Q: What surface of the target does the binder cover?

A: The target is a bacterial protein, UPF0102 protein A2X37_01350. The binder, a nanobody, covers one face of a helix, along with a neighbouring strand and loops. Every structure and binding outcome here is computed, and nothing has been measured.

Q: These are the sequences, each numbered straight through from its first residue, without an antibody numbering scheme.

Target: MTRIATGKKAEDMAAEYLQAKGMIVIERNFRAKTGEIDLIARDADEIVFVEVRARASSGYGGAAASVDASKRRKVVRAASVWLAARGWDGPCRFDVVAVQGGRLEHIPGAFEADSR

Starting binder: QVQLVESGGGSVQAGGSLRLSCAASGTISSIYIFGWFRQAPGKEREGVAALIPLADLTYYADSVKGRFTVSLDNAKNTVYLQMNSLKPEDTALYYCAATSRLTPRVFSPRRYDYWGQGTQVTVSA

Co-folded model of the target and the binder:
Amino acid sequence: MTRIATGKKAEDMAAEYLQAKGMIVIERNFRAKTGEIDLIARDADEIVFVEVRARASSGYGGAAASVDASKRRKVVRAASVWLAARGWDGPCRFDVVAVQGGRLEHIPGAFEADSR
Amino acid sequence: QVQLVESGGGSVQAGGSLRLSCAASGTISSIYIFGWFRQAPGKEREGVAALIPLADLTYYADSVKGRFTVSLDNAKNTVYLQMNSLKPEDTALYYCAATSRLTPRVFSPRRYDYWGQGTQVTVSA
Repeated sequence: MTRIATGKKAEDMAAEYLQAKGMIVIERNFRAKTGEIDLIARDADEIVFVEVRARASSGYGGAAASVDASKRRKVVRAASVWLAARGWDGPCRFDVVAVQGGRLEHIPGAFEADSR
Repeated sequence: QVQLVESGGGSVQAGGSLRLSCAASGTISSIYIFGWFRQAPGKEREGVAALIPLADLTYYADSVKGRFTVSLDNAKNTVYLQMNSLKPEDTALYYCAATSRLTPRVFSPRRYDYWGQGTQVTVSA
């Protein structure tokens, strides 16, 4: 089994997990000039922008849910483009789903905790 | 639960510079956007600059592009508006604002939940 498909498997696992939690995955792999978003979901009346982190090894321990500032900026920039294009003016949040060794960790509101 | 206090206003001759400060306190970790607005006598309040710290994105009204710069000092929880090459038409009461909504309408005052009391900027010819 090669590691080439690890990112796609992680995104599929994340999407299935979010759907099992009652969220609706409405878009995948949204791309804008300044960034991209792995998954976009709706959780009741809230739009959830999801960053999927896939690791092939356990080299990144308890901080696996952390997203560096550069990546965070790109995700938020892409979200701003998406919101403008869809005219969404309601609540939204940023979640991280970390997939490592077949295990999954979901961090709701991850960017708010990291930004301040 | 967010408090915003502006300072740094004053009088300056055309061509001069001023730096406005907006000290933020309270539950500021929930804030997505800081905005600067201004209101001249007899005019509607208008957006001047906005900052989305998480994205390191800044927005400027066309009338101030290249002259004004918005920034944030995270250690001091203070938003700045550096105003260079000031013109008499920049004379206004300047407000700092903040919102916990990530909205594409960064210059719409209705989208902002928290407001300061304002600081006067007067630019003489």

Each trial is compared with the best design so far, initially the starting binder. True or false: Ala55Gln, in CDR2, boosts the predicted affinity.

A: False; predicted affinity falls sharply. The binder's Ala55 rests against the target's Val76, and its backbone hydrogen-bonds to the target's Arg77. With glutamine, no reliable binding pose emerges. A backbone held so close to the helix probably leaves little room for a long side chain.

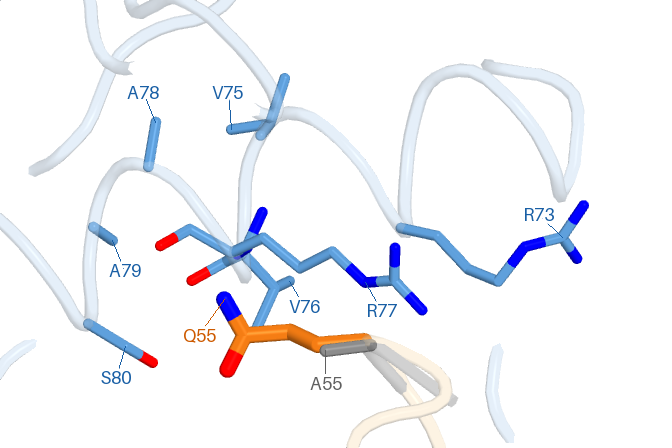
Ala55Gln is laid onto the earlier design's pose near the target's Arg73, Val76 and Arg77, with the old side chain gray, the new one orange and target residues blue. Dashes in these pictures mark polar contacts in a single prediction; the text counts only contacts that most of the models share.

Q: Does Asp56Glu, next along that loop, improve the modelled affinity?

A: No, modelled affinity is steady. Both residues hydrogen-bond through their backbone to the target's Arg77, and the longer glutamate also reaches the target's Arg73 to form a salt bridge. Exposed charge pairs often gain little over being surrounded by water, which may be the case here. Asp56 stays.

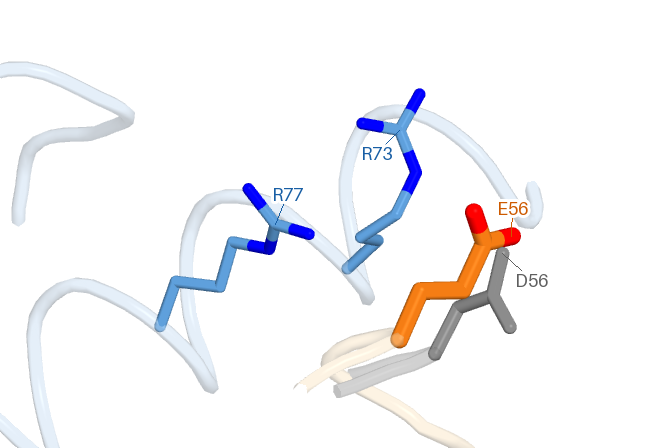
Asp56Glu is shown with the target's Arg73 and Arg77.

Q: True or false: Arg105Pro, in CDR3, strengthens predicted binding.

A: False; predicted binding is essentially unchanged. Arginine forms a salt bridge with the target's Asp89, whereas proline makes no lasting contact. Nearby, the binder's Thr103 trades its hydrogen bond to Asp89 for one to the backbone of the target's Trp88. The binder's Leu102 gains contact with the target's Val76, while its Pro104 loses the target's Leu83. The substitution is not kept.

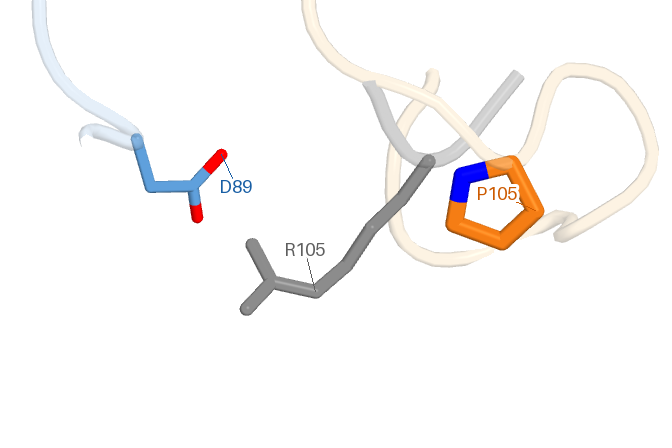
Arg105Pro is shown with the target's Asp89.

Q: After Leu57Glu, in CDR2, is the binder expected to attach better than before?

A: No, it is expected to attach far less well. Leucine lies against the target's Arg77, and with glutamate the complex cannot be placed with confidence. An acid beside an arginine looks attractive, but arginine also has a hydrocarbon stem, and nonpolar packing there may be what this position supplies.

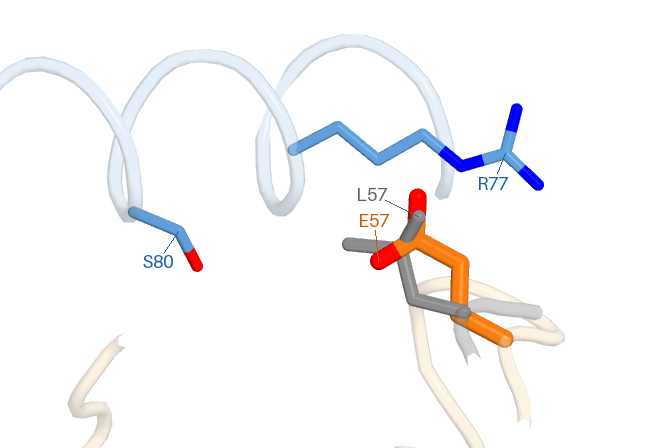
Leu57Glu is shown with the target's Arg77 and Ser80.

Q: Tell me if Ile52Ser, also in CDR2, compromises predicted binding.

A: Yes, predicted binding is compromised. Isoleucine only grazes the target's Val76 and Ser80, yet the serine variant has no dependable pose. Such light contacts do not explain the loss, though isoleucine may help support the loop's shape.

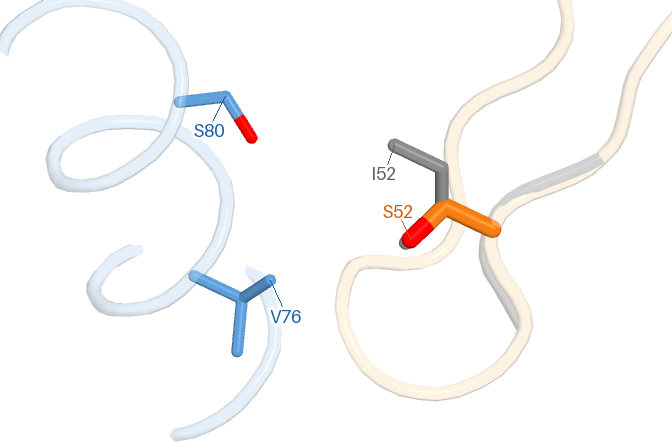
Ile52Ser is laid onto the earlier design's pose beside the target's Val76 and Ser80.

Q: True or false: Arg105Asn would raise the computed affinity.

A: False; computed affinity stays level. The salt bridge to the target's Asp89 goes, and asparagine finds no steady partner. Since proline is tolerated too, this bridge appears dispensable, perhaps because the binder's Arg111 also pairs with Asp89. The starting binder remains the best design so far.

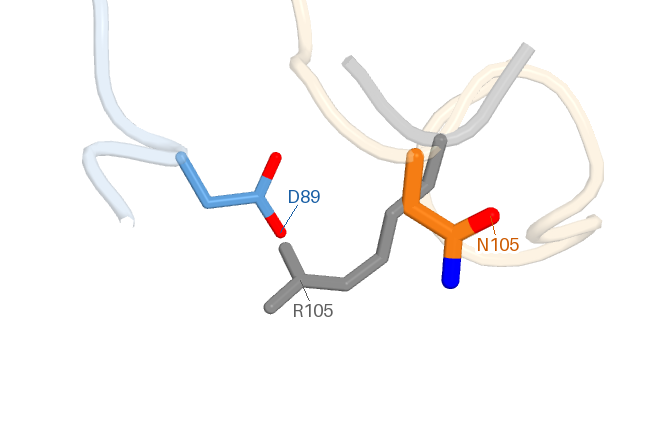
Arg105Asn is shown with the target's Asp89.

Q: Does Ala55Val improve the predicted affinity?

A: No, predicted affinity drops. Alanine's fit against the target's Val76 and its backbone bond to Arg77 give way to an uncertain pose. Valine is nonpolar and glutamine polar, and both fare worse, so size is the likelier problem.

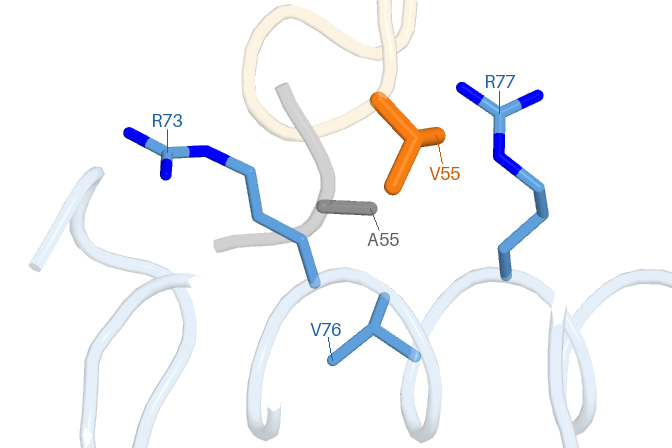
Ala55Val is shown with the target's Arg73, Val76 and Arg77.

Q: True or false: Tyr32Asn, in CDR1, strengthens binding in the model.

A: False; modelled binding gets weaker. Tyrosine just brushes the target's Cys92, Arg93 and Phe94, and asparagine leaves no trustworthy pose. Those faint contacts say little, but a small polar side chain plausibly fills the space beside the target's strand less well than an aromatic ring.

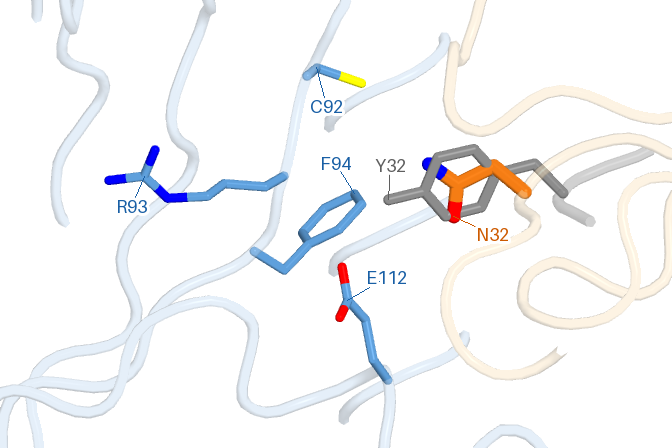
Tyr32Asn is shown with the target's Cys92, Arg93, Phe94 and Glu112.

Q: With Pro104His, in CDR3, is the binder predicted to attach better?

A: Yes, it is predicted to attach better. Proline touches the target's Leu83 and Ala84 at the end of the helix. Histidine keeps both, extends to Gly87 in the following loop and hydrogen-bonds to Asp89. The larger ring probably helps by covering more of this corner.

The neighbours adjust as well. The binder's Arg111 gains a hydrogen bond to the backbone of Asp89, its Thr103 loses its bond to that residue, and its Leu102 exchanges the target's Cys92 for Val76. The His104 variant becomes the best design so far.

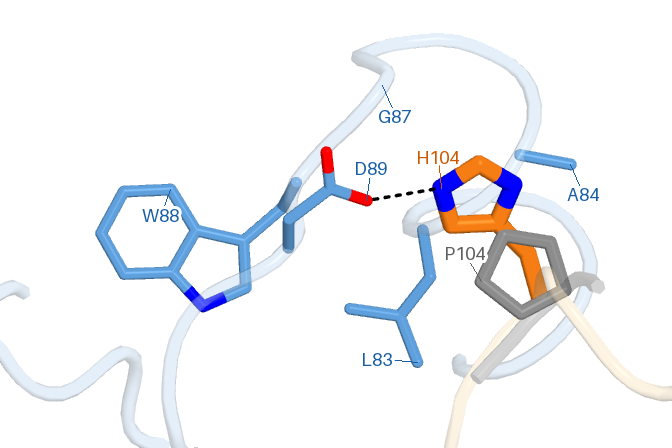
Pro104His is shown with the target's Leu83, Ala84, Gly87, Trp88 and Asp89.

Q: Tell me if His104Ser compromises computed binding.

A: Yes, computed binding suffers badly. Serine still touches the target's Leu83 and Ala84, but loses Gly87 and the hydrogen bond to Asp89. It seems too short to span from helix to loop. His104 stays.

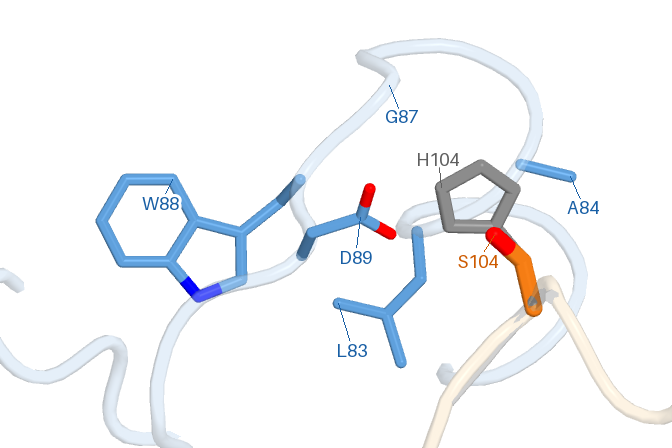
His104Ser is shown with the target's Leu83, Ala84, Gly87, Trp88 and Asp89.

Q: True or false: His104Tyr would boost the expected affinity.

A: False; expected affinity stays level. Tyrosine covers the target's Leu83, Ala84, Gly87, Trp88 and Asp89. It lacks histidine's hydrogen bond, and the binder's Arg111 loses its bond to the Asp89 backbone. Broader packing may offset those losses, which suggests that a ring spanning this corner matters more than one particular bond. Histidine is retained.

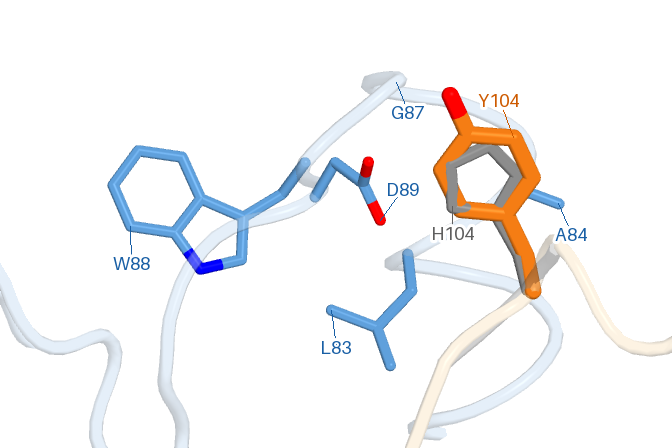
His104Tyr is shown with the target's Leu83, Ala84, Gly87, Trp88 and Asp89.

Q: Does Arg111Gly, further along CDR3, improve the modelled affinity?

A: No, modelled affinity drops steeply. Arginine lies against the target's Asp89, forms a salt bridge with it and hydrogen-bonds to its backbone. Glycine keeps none of this and may also loosen the loop. The binder's Arg105 and Arg111 pair with the same aspartate, yet only Arg111 looks essential, so it stays.

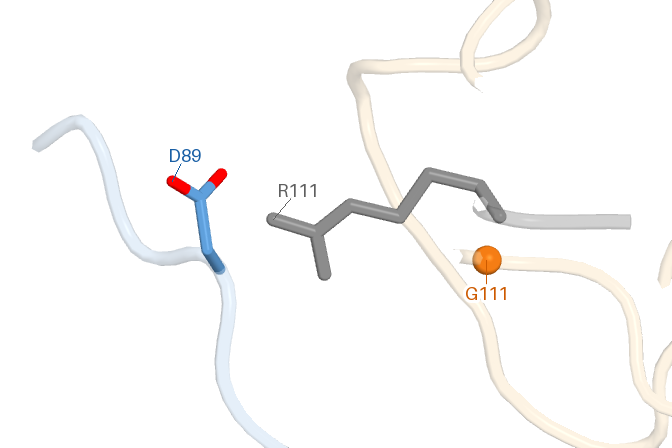
Arg111Gly is shown with the target's Asp89.

Q: True or false: Leu54Val, in CDR2, strengthens predicted binding.

A: True, predicted binding improves. Leucine contacts the target's Val76, and valine keeps that contact while adding Ala113. The binder's Ser29 also gains a backbone-to-backbone hydrogen bond with the target's Asp114. The shorter nonpolar side chain may let the target's C-terminal loop settle closer. Val54 joins His104 in the best design so far.

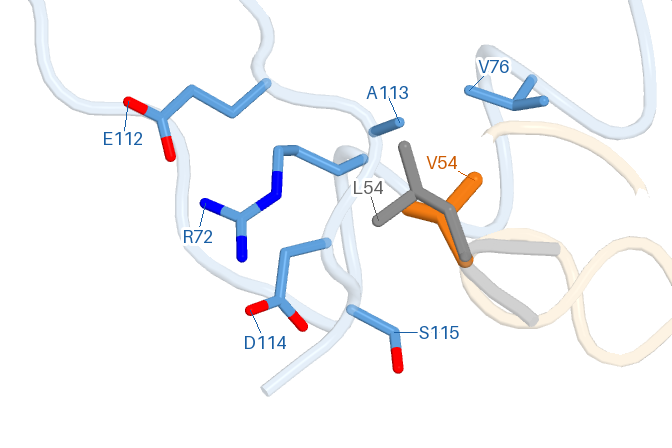
Leu54Val is shown with the target's Arg72, Val76, Glu112, Ala113 and Asp114.

Q: After Tyr32Trp, does the binder attach better in the model?

A: Yes, it is modelled to attach better. In the best design so far, tyrosine sits against the target's Phe94 and Ala113. Tryptophan holds both and adds Val76 and Glu112, although the binder's Leu102 gives up Val76. The double ring appears to fill a largely nonpolar space between helix, strand and loop, consistent with asparagine's poorer showing. Trp32 is carried forward.

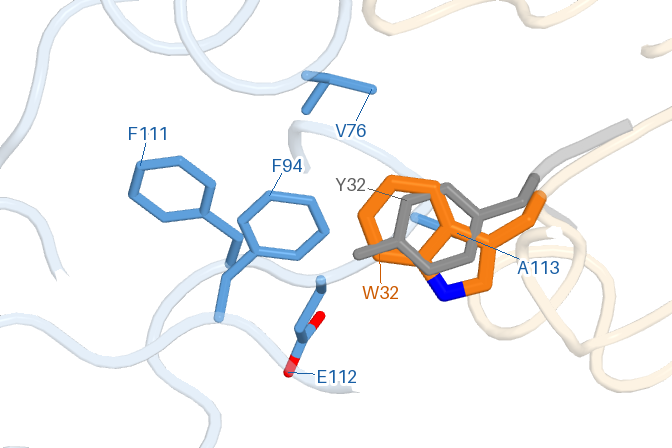
Tyr32Trp is shown with the target's Val76, Phe94, Phe111, Glu112 and Ala113.

Q: Tell me if Ser30Ala, in CDR1, compromises predicted binding.

A: No, predicted binding is intact, though no better. Serine and alanine both only skim the target's Ala113, so the hydroxyl seems to contribute little. Ser30 stays.

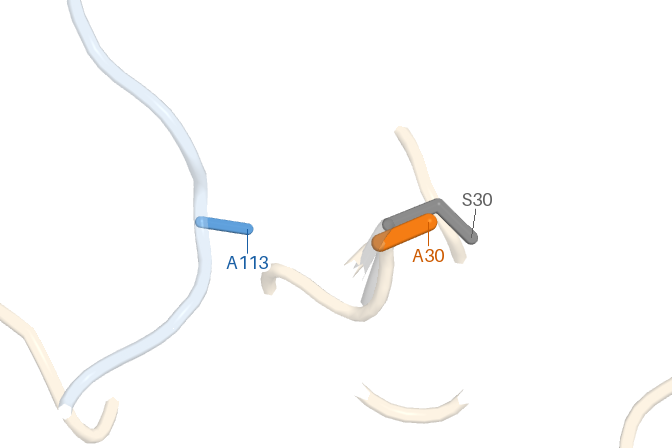
Ser30Ala is shown with the target's Ala113.

Q: Which design comes out best overall?

A: The one carrying Tyr32Trp + Leu54Val + Pro104His. It is predicted to bind far better than the starting binder, and its interface is modelled with confidence.

Final binder: QVQLVESGGGSVQAGGSLRLSCAASGTISSIWIFGWFRQAPGKEREGVAALIPVADLTYYADSVKGRFTVSLDNAKNTVYLQMNSLKPEDTALYYCAATSRLTHRVFSPRRYDYWGQGTQVTVSA

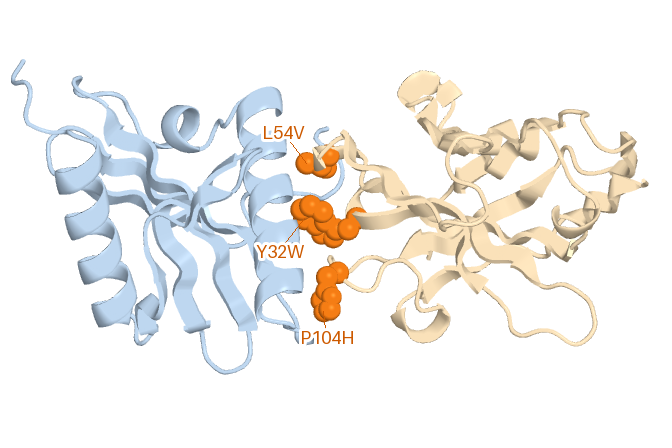
The whole final complex is shown with the target pale blue, the binder pale orange and the side chains that differ from the start as orange spheres.

Q: What does this target want from a binder?

A: The predictions favor close nonpolar packing around the target's Val76, Phe94 and Ala113, supplied by a large aromatic residue at binder position 32 and a compact valine at 54. The binder's Leu102 also covers the target's Leu83, Cys92 and Phe94, though no trial tests it.

Along the helix, they favor a small residue at binder position 55, where the backbones of 55 and 56 bond to the target's Arg77, and nonpolar side chains at 52 and 57. At the helix's end, they favor histidine or tyrosine at 104, with Arg111 holding the target's Asp89.

They argue against enlarging the binder's Ala55, putting an acid at 57, placing small polar residues at 32, 52 or 104, and stripping away the side chain of Arg111. Binder positions 30, 56 and 105 tolerate the substitutions tried, and neither adding a salt bridge at 56 nor removing one at 105 makes an appreciable predicted difference.